# Minibinder mutations against a Petrotogaceae radical SAM protein

A phenylalanine on a loop near the N-terminus is the landmark of the site examined here, on a radical SAM core domain-containing protein from Petrotogaceae. The binder is a helical miniprotein of 64 residues. All structures and mutation effects come from computation, and none from experiment.

Target sequence: MILSGIRTFSFVDYPKKISAVIYTGGCNFKCPWCHNWKIAYSNNYKKIPEDTIIKKLIDLKKRLNAVCITGGEPTINNDLFEFIQKIKQLDYEIKLDTNGTNPKMLEKLLKKDLINYVAMDIKSSPKNYEKLTNTKLNMDNIFKSIDILRKNSIDYEFRMTFVPNLSNQKDIEFFENFINQNEKGYITIANSTEIFKINKNVKLKTEKLIIR

Starting binder: MSKIFKELESLLEEFVYADPDELPDIKEKYEKLKKRIESEEGDEEYLEILKIIEQPLDRAEKQQ

Co-folded model of the target and the binder:
Amino acid sequence: MILSGIRTFSFVDYPKKISAVIYTGGCNFKCPWCHNWKIAYSNNYKKIPEDTIIKKLIDLKKRLNAVCITGGEPTINNDLFEFIQKIKQLDYEIKLDTNGTNPKMLEKLLKKDLINYVAMDIKSSPKNYEKLTNTKLNMDNIFKSIDILRKNSIDYEFRMTFVPNLSNQKDIEFFENFINQNEKGYITIANSTEIFKINKNVKLKTEKLIIR
Amino acid sequence: MSKIFKELESLLEEFVYADPDELPDIKEKYEKLKKRIESEEGDEEYLEILKIIEQPLDRAEKQQ
Repeated sequence: MILSGIRTFSFVDYPKKISAVIYTGGCNFKCPWCHNWKIAYSNNYKKIPEDTIIKKLIDLKKRLNAVCITGGEPTINNDLFEFIQKIKQLDYEIKLDTNGTNPKMLEKLLKKDLINYVAMDIKSSPKNYEKLTNTKLNMDNIFKSIDILRKNSIDYEFRMTFVPNLSNQKDIEFFENFINQNEKGYITIANSTEIFKINKNVKLKTEKLIIR
Repeated sequence: MSKIFKELESLLEEFVYADPDELPDIKEKYEKLKKRIESEEGDEEYLEILKIIEQPLDRAEKQQ
């Protein structure tokens, strides 16, 4: 596991719970607008020993019952399954953030009941995906991950970041039509970062998506 | 972030790092903040955040 950080508490990352937040390093996307770009693709981050993270989670169990795993893209780590098993053995509820490019890892985690909640990114409409992610990809894996979430009894959400310079109305319309009536679809407006400036003010209008 | 949100975040940080003998002071700060939120804000968002914080506090007291 490439582990780049831990926040010892948050009340905004795990729905309705106080949680620790674990940040993994590396990502298979290079989104220009990524607010975690330093740990995702800059190589300008420290690696934290796994045992250090596990020791902190043991100490935090007195106060917390939930952990969020996020960062770059957690599922690029081949040992994510084993890492999550260790956390689950501490009796935490676990939320996984993912871009959905690894349906195989997602399915493996769900079949073993190792995670309790998934937040999956839908970066844009399919045609705009390469622009938003700065990555050439096969959309089949994204659709497989969506299907896996829909076929399992797990709590999940889909989320889109609207990037004023890159996103457009067709992306919003796609996401609105994509979200089933019983699903949660969240949309937010991207903020400027050190490496990506946003010069447009945009107000989102939607009756189906939850603006966050 | 609202001022209330920052105060809740600060209180939670104290709670996470608190020794057992610090818990009564933290609970008192929580109750004062809760009363202020209930009397002034009434916003459903803040009421949900209070529920999220109260459960761990109650559990930690019982474990003493």

Each candidate is built on the best design so far, and every mutation is in the binder.

## L12E

L12 lies in helix 1 and has no assignable contacts, because the starting design cannot be placed reliably on the target. With glutamate here, predicted affinity falls. The placement stays uncertain, so contacts offer no explanation, and the mutation is dropped.

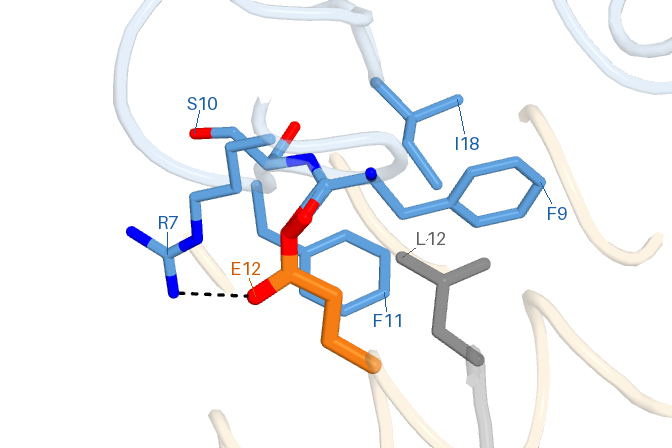
L12E near target R7, F9, S10, F11 and I18, with the old side chain gray, the new one orange and target residues blue. The close-ups each come from a single predicted structure, whose polar contacts are dashed; the text counts only contacts that most of the models share.

## L8N and L12K

Two helix 1 leucines, neither with known partners, become polar. Set against the starting design, this variant is a weaker predicted binder and is discarded. It also lacks a dependable binding mode. Both charges tried at position 12 accompany a decline, which hints at a nonpolar preference.

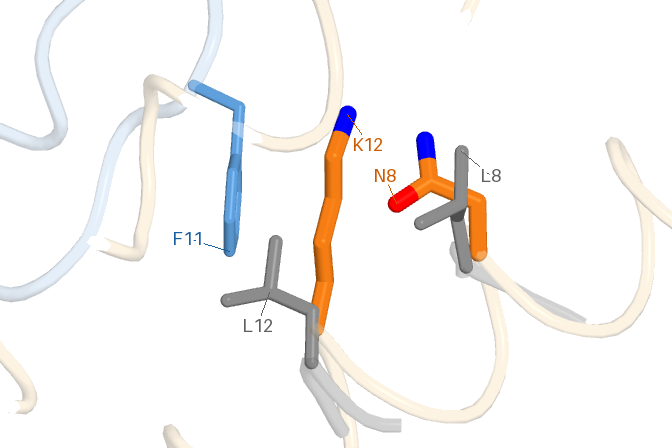
L8N and L12K near target F11, with the old binder laid onto the new pose.

## I53L and A60Q

I53 and A60 sit in helix 3, their contacts undefined. The modelled effect on binding is neutral. The complex remains unresolved, and neither mutation is kept.

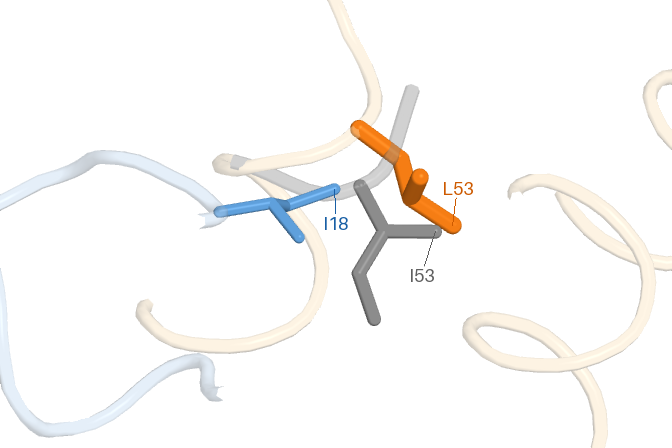
I53L beside target I18.

## L8R and L23W

L8 in helix 1 and L23 in helix 2 have no established partners. Replacing them seems to hurt predicted binding. No trustworthy arrangement emerges to show why, and the starting design stays.

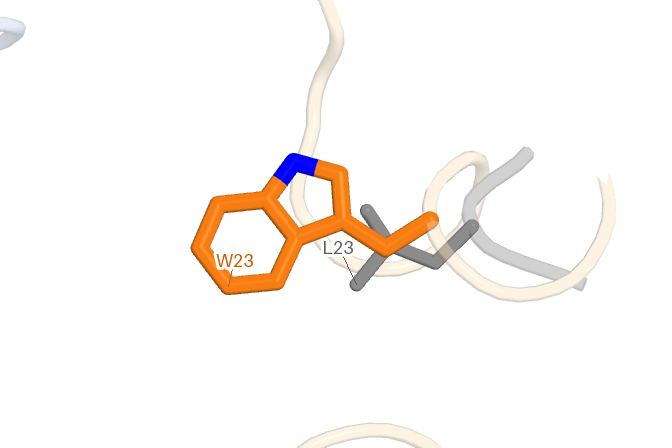
L23W, with the old binder laid onto the new pose and no target residue close enough to draw.

## A18S and I49F

A18 occupies the loop after helix 1 and I49 lies in helix 3, both without defined contacts. This candidate is likely a better binder in the model and becomes the best design so far.

A definite binding mode now appears. S18 hydrogen-bonds to target R63, including through the backbone, while F49 rests against target F11 and V12. A new hydroxyl and a larger nonpolar surface could each help settle the binder, but their contributions are not separated.

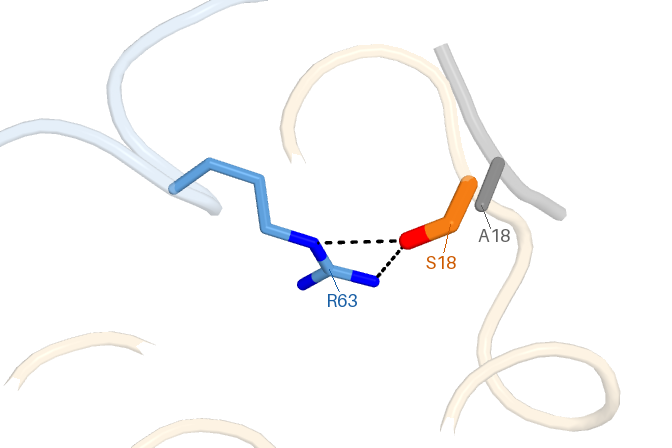
A18S beside target R63.

## F15V and F49W

Binder F15, in helix 1, contacts target I18 and R63 and makes a backbone hydrogen bond to R63. F49 meets target F11 and V12. With these mutations, predicted affinity falls sharply, and both are rejected. The binder loses its defined placement. Valine may cover too little surface, or tryptophan may crowd its neighbors.

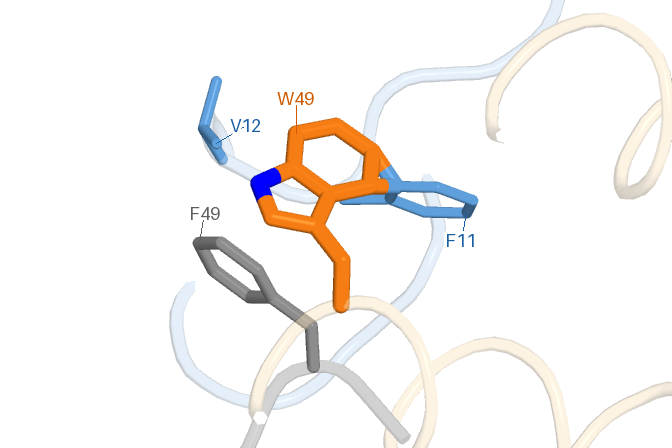
F49W near target F11 and V12.

## L12F and P56N

Binder L12 now lies against target F9, F11 and I18, and P56 in helix 3 touches target I18. The double variant is a far stronger predicted binder than the best design so far, and both mutations carry forward.

F12 keeps the leucine's partners and also reaches target L64, while N56 hydrogen-bonds to the backbone of target R63. Binder I53 gains target F11 and binder R59 gains target N65, although binder F5 and F49 lose target V12. The ring plausibly fills the hydrophobic patch more completely, and removing proline may regularize helix 3. Neither mutation is tested alone.

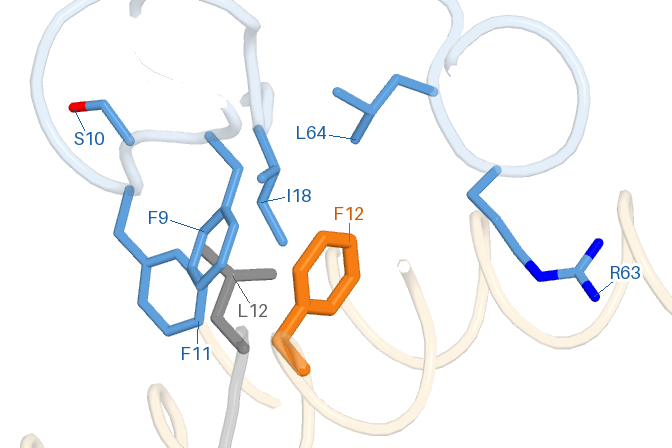
L12F among target F9, S10, F11, I18, R63 and L64.

## I52L

I52, in helix 3, contacts target K16, K17 and I18. The computed effect of leucine on binding is favorable, and it is retained. L52 has the same partners, while binder F49 regains target V12 and binder E9 loses target F11. The contacts do not clearly explain the gain, though leucine's different branching may suit the helix or this surface better.

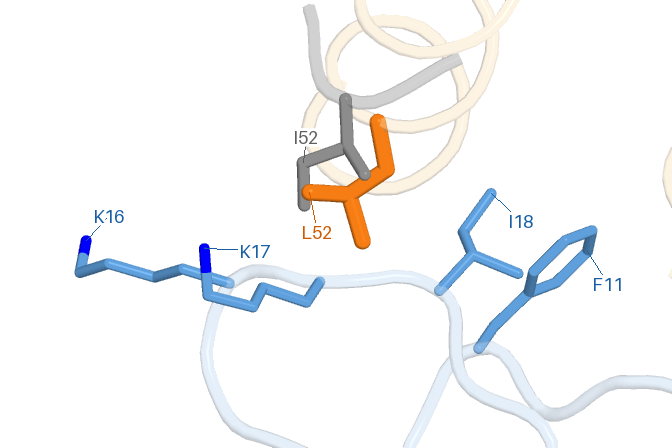
I52L with target F11, K16, K17 and I18.

## K27R and F49I

K27, in helix 2, has no persistent target contact, whereas F49 touches target F11 and V12. The pair seems to help predicted binding, and both mutations are adopted.

R27 also makes no lasting contact. I49, the starting residue restored, touches only target F11, and binder E9 recovers its contact with that ring. The source of the gain is unclear, but position 49 evidently need not be aromatic in this background.

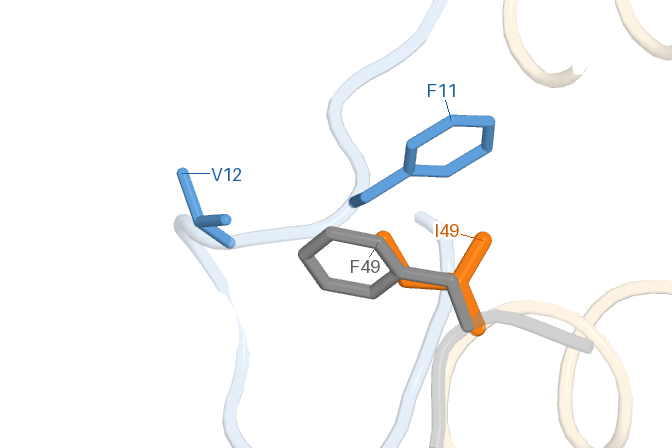
F49I near target F11 and V12.

## Y17Q

Y17, in helix 1, hydrogen-bonds to target T8 and K56. The glutamine variant is predicted to be on par with the best design so far and is not kept. Q17 holds no regular contact, suggesting that these hydrogen bonds add little, perhaps because water can replace them.

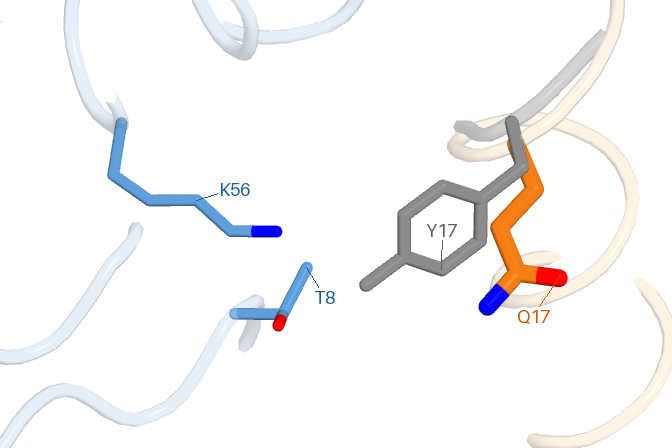
Y17Q with target T8 and K56.

## D58T

D58, in helix 3, has no stable partner on the target. With threonine in its place, predicted affinity holds steady. T58 is equally uninvolved, as fits a position outside the interface, and aspartate stays.

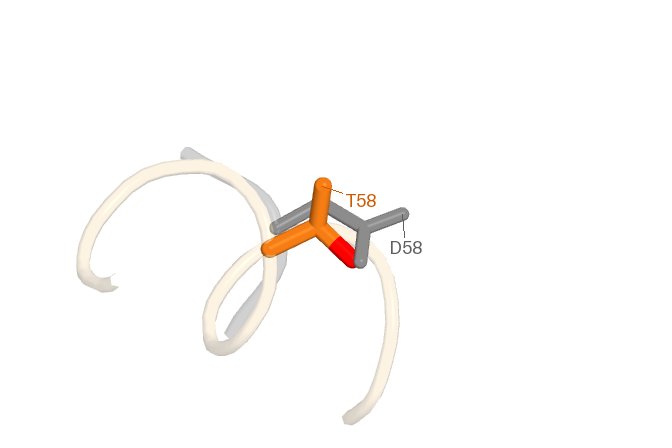
D58T, with no target residue close enough to draw.

## E9V

E9, in helix 1, lies against target F9 and F11. The valine variant is an equivalent binder in the model and is set aside. V9 touches only target F9, and binder Y17 loses its hydrogen bond to target K56. Both lost contacts appear dispensable.

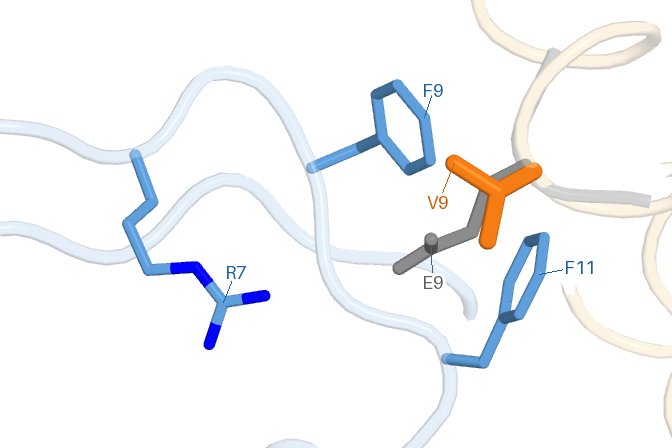
E9V near target R7, F9 and F11.

## R59Y

R59, in helix 3, contacts target N65. The predicted effect of tyrosine on binding is neutral, so arginine remains. Y59 hydrogen-bonds to target K61, including its backbone, and lies against target R63, L64 and N65. The broader contact brings no evident benefit, possibly because shielding polar groups from water offsets it.

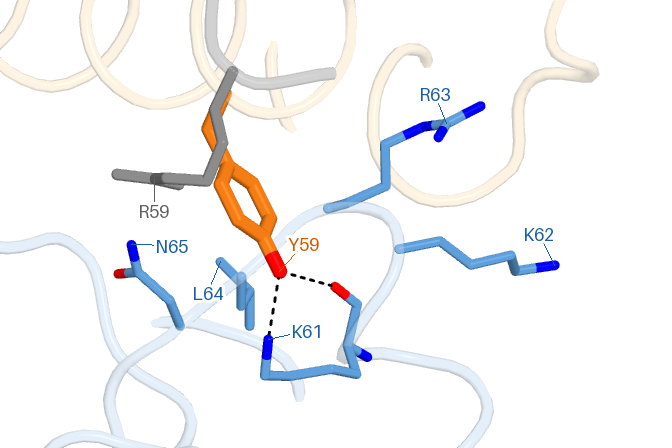
R59Y with target K61, K62, R63, L64 and N65.

## F15A and N56D

Both original residues engage target R63: F15 through close contact and a backbone hydrogen bond, and N56 through a hydrogen bond to the arginine's backbone. The pair seems to hurt predicted binding severely and is discarded.

The binder can no longer be positioned with confidence. Alanine removes the ring, and aspartate lacks asparagine's side-chain hydrogen-bond donor, so either could undermine the hold on target R63.

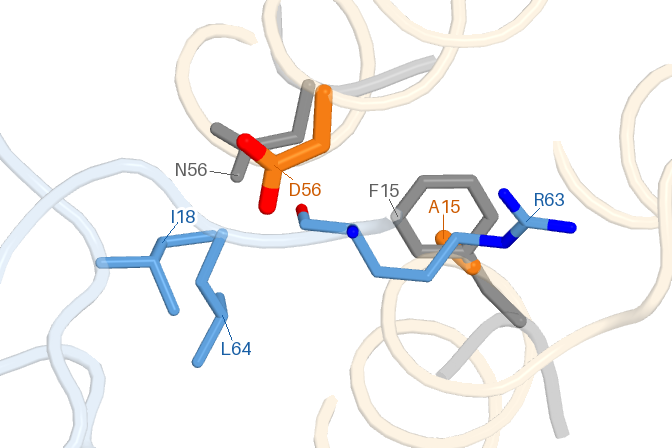
F15A and N56D near target I18, R63 and L64, with the variant laid onto the earlier design's pose.

## L23D and N56F

L23, in helix 2, only grazes target R63, while N56 bonds to that residue's backbone. This candidate is likely a much poorer binder in the model, and neither mutation is kept.

D23 has no lasting contact, and F56 trades the hydrogen bond for contact with target I18, R63 and L64. Binder Y17 and P20 gain contact with target T8 and R63, respectively, while binder R59 loses target N65. The ring may leave the target backbone without a polar partner, or aspartate may disturb the binder's fold.

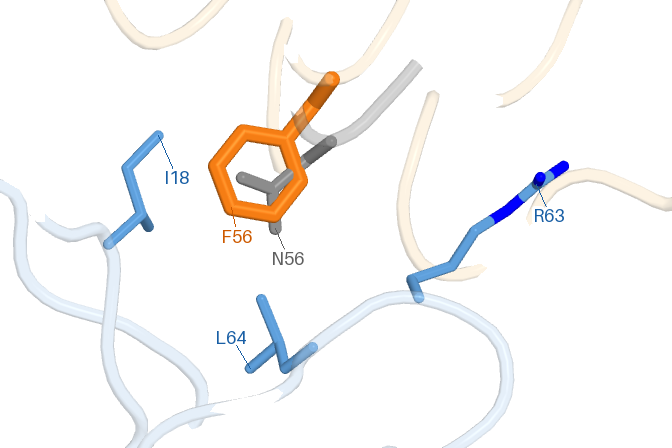
N56F with target I18, R63 and L64.

## F15E and Y17T

F15 rests on target R63 and bonds to it through the backbone, and Y17 hydrogen-bonds to target T8 and K56. With both replaced, predicted affinity drops steeply, and the candidate is rejected.

E15 keeps the backbone bond but loses the ring's contact, and T17 merely brushes target K62. Binder V16 gains target R63, while binder L8 and R59 lose target F11 and N65, respectively. Since Y17Q is tolerated, losing F15 is the likelier cause, although threonine may contribute.

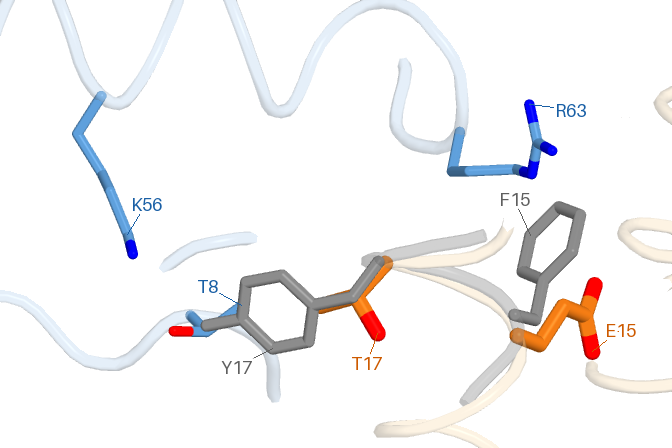
F15E and Y17T with target T8, K56 and R63.

## The resulting design

The overall best design carries L12F, A18S, K27R, I52L and P56N. It is predicted to bind far better than the start, with a confidently modelled interface.

Final binder: MSKIFKELESLFEEFVYSDPDELPDIREKYEKLKKRIESEEGDEEYLEILKLIEQNLDRAEKQQ

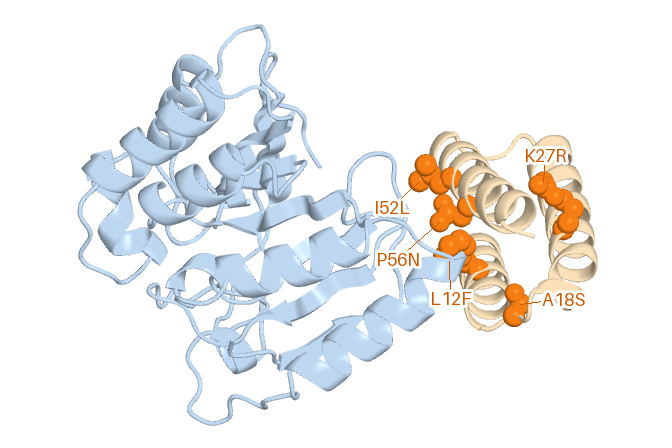
The whole final complex, with the target pale blue, the binder pale orange and side chains that differ from the start as orange spheres.

## What the target wants

The predictions favor nonpolar coverage of target F9, F11, I18 and L64. Binder F12 spans all four, with binder F5, L8, I49 and I53 gathered around target F11. At binder position 52, leucine is preferred to isoleucine against target K16, K17 and I18.

Target R63 is the other focus. The favored arrangement places binder F15 against it, with small polar partners in S18 and N56, although these preferences rest on paired mutations.

The predictions argue against charge at binder position 12, polar residues at 8, removal of the ring at 15, and aspartate or phenylalanine at 56. Of these, only L12E is tested alone. Binder positions 9, 17, 58 and 59 tolerate the single mutations tried, and extra contacts at 59 do not improve predicted binding.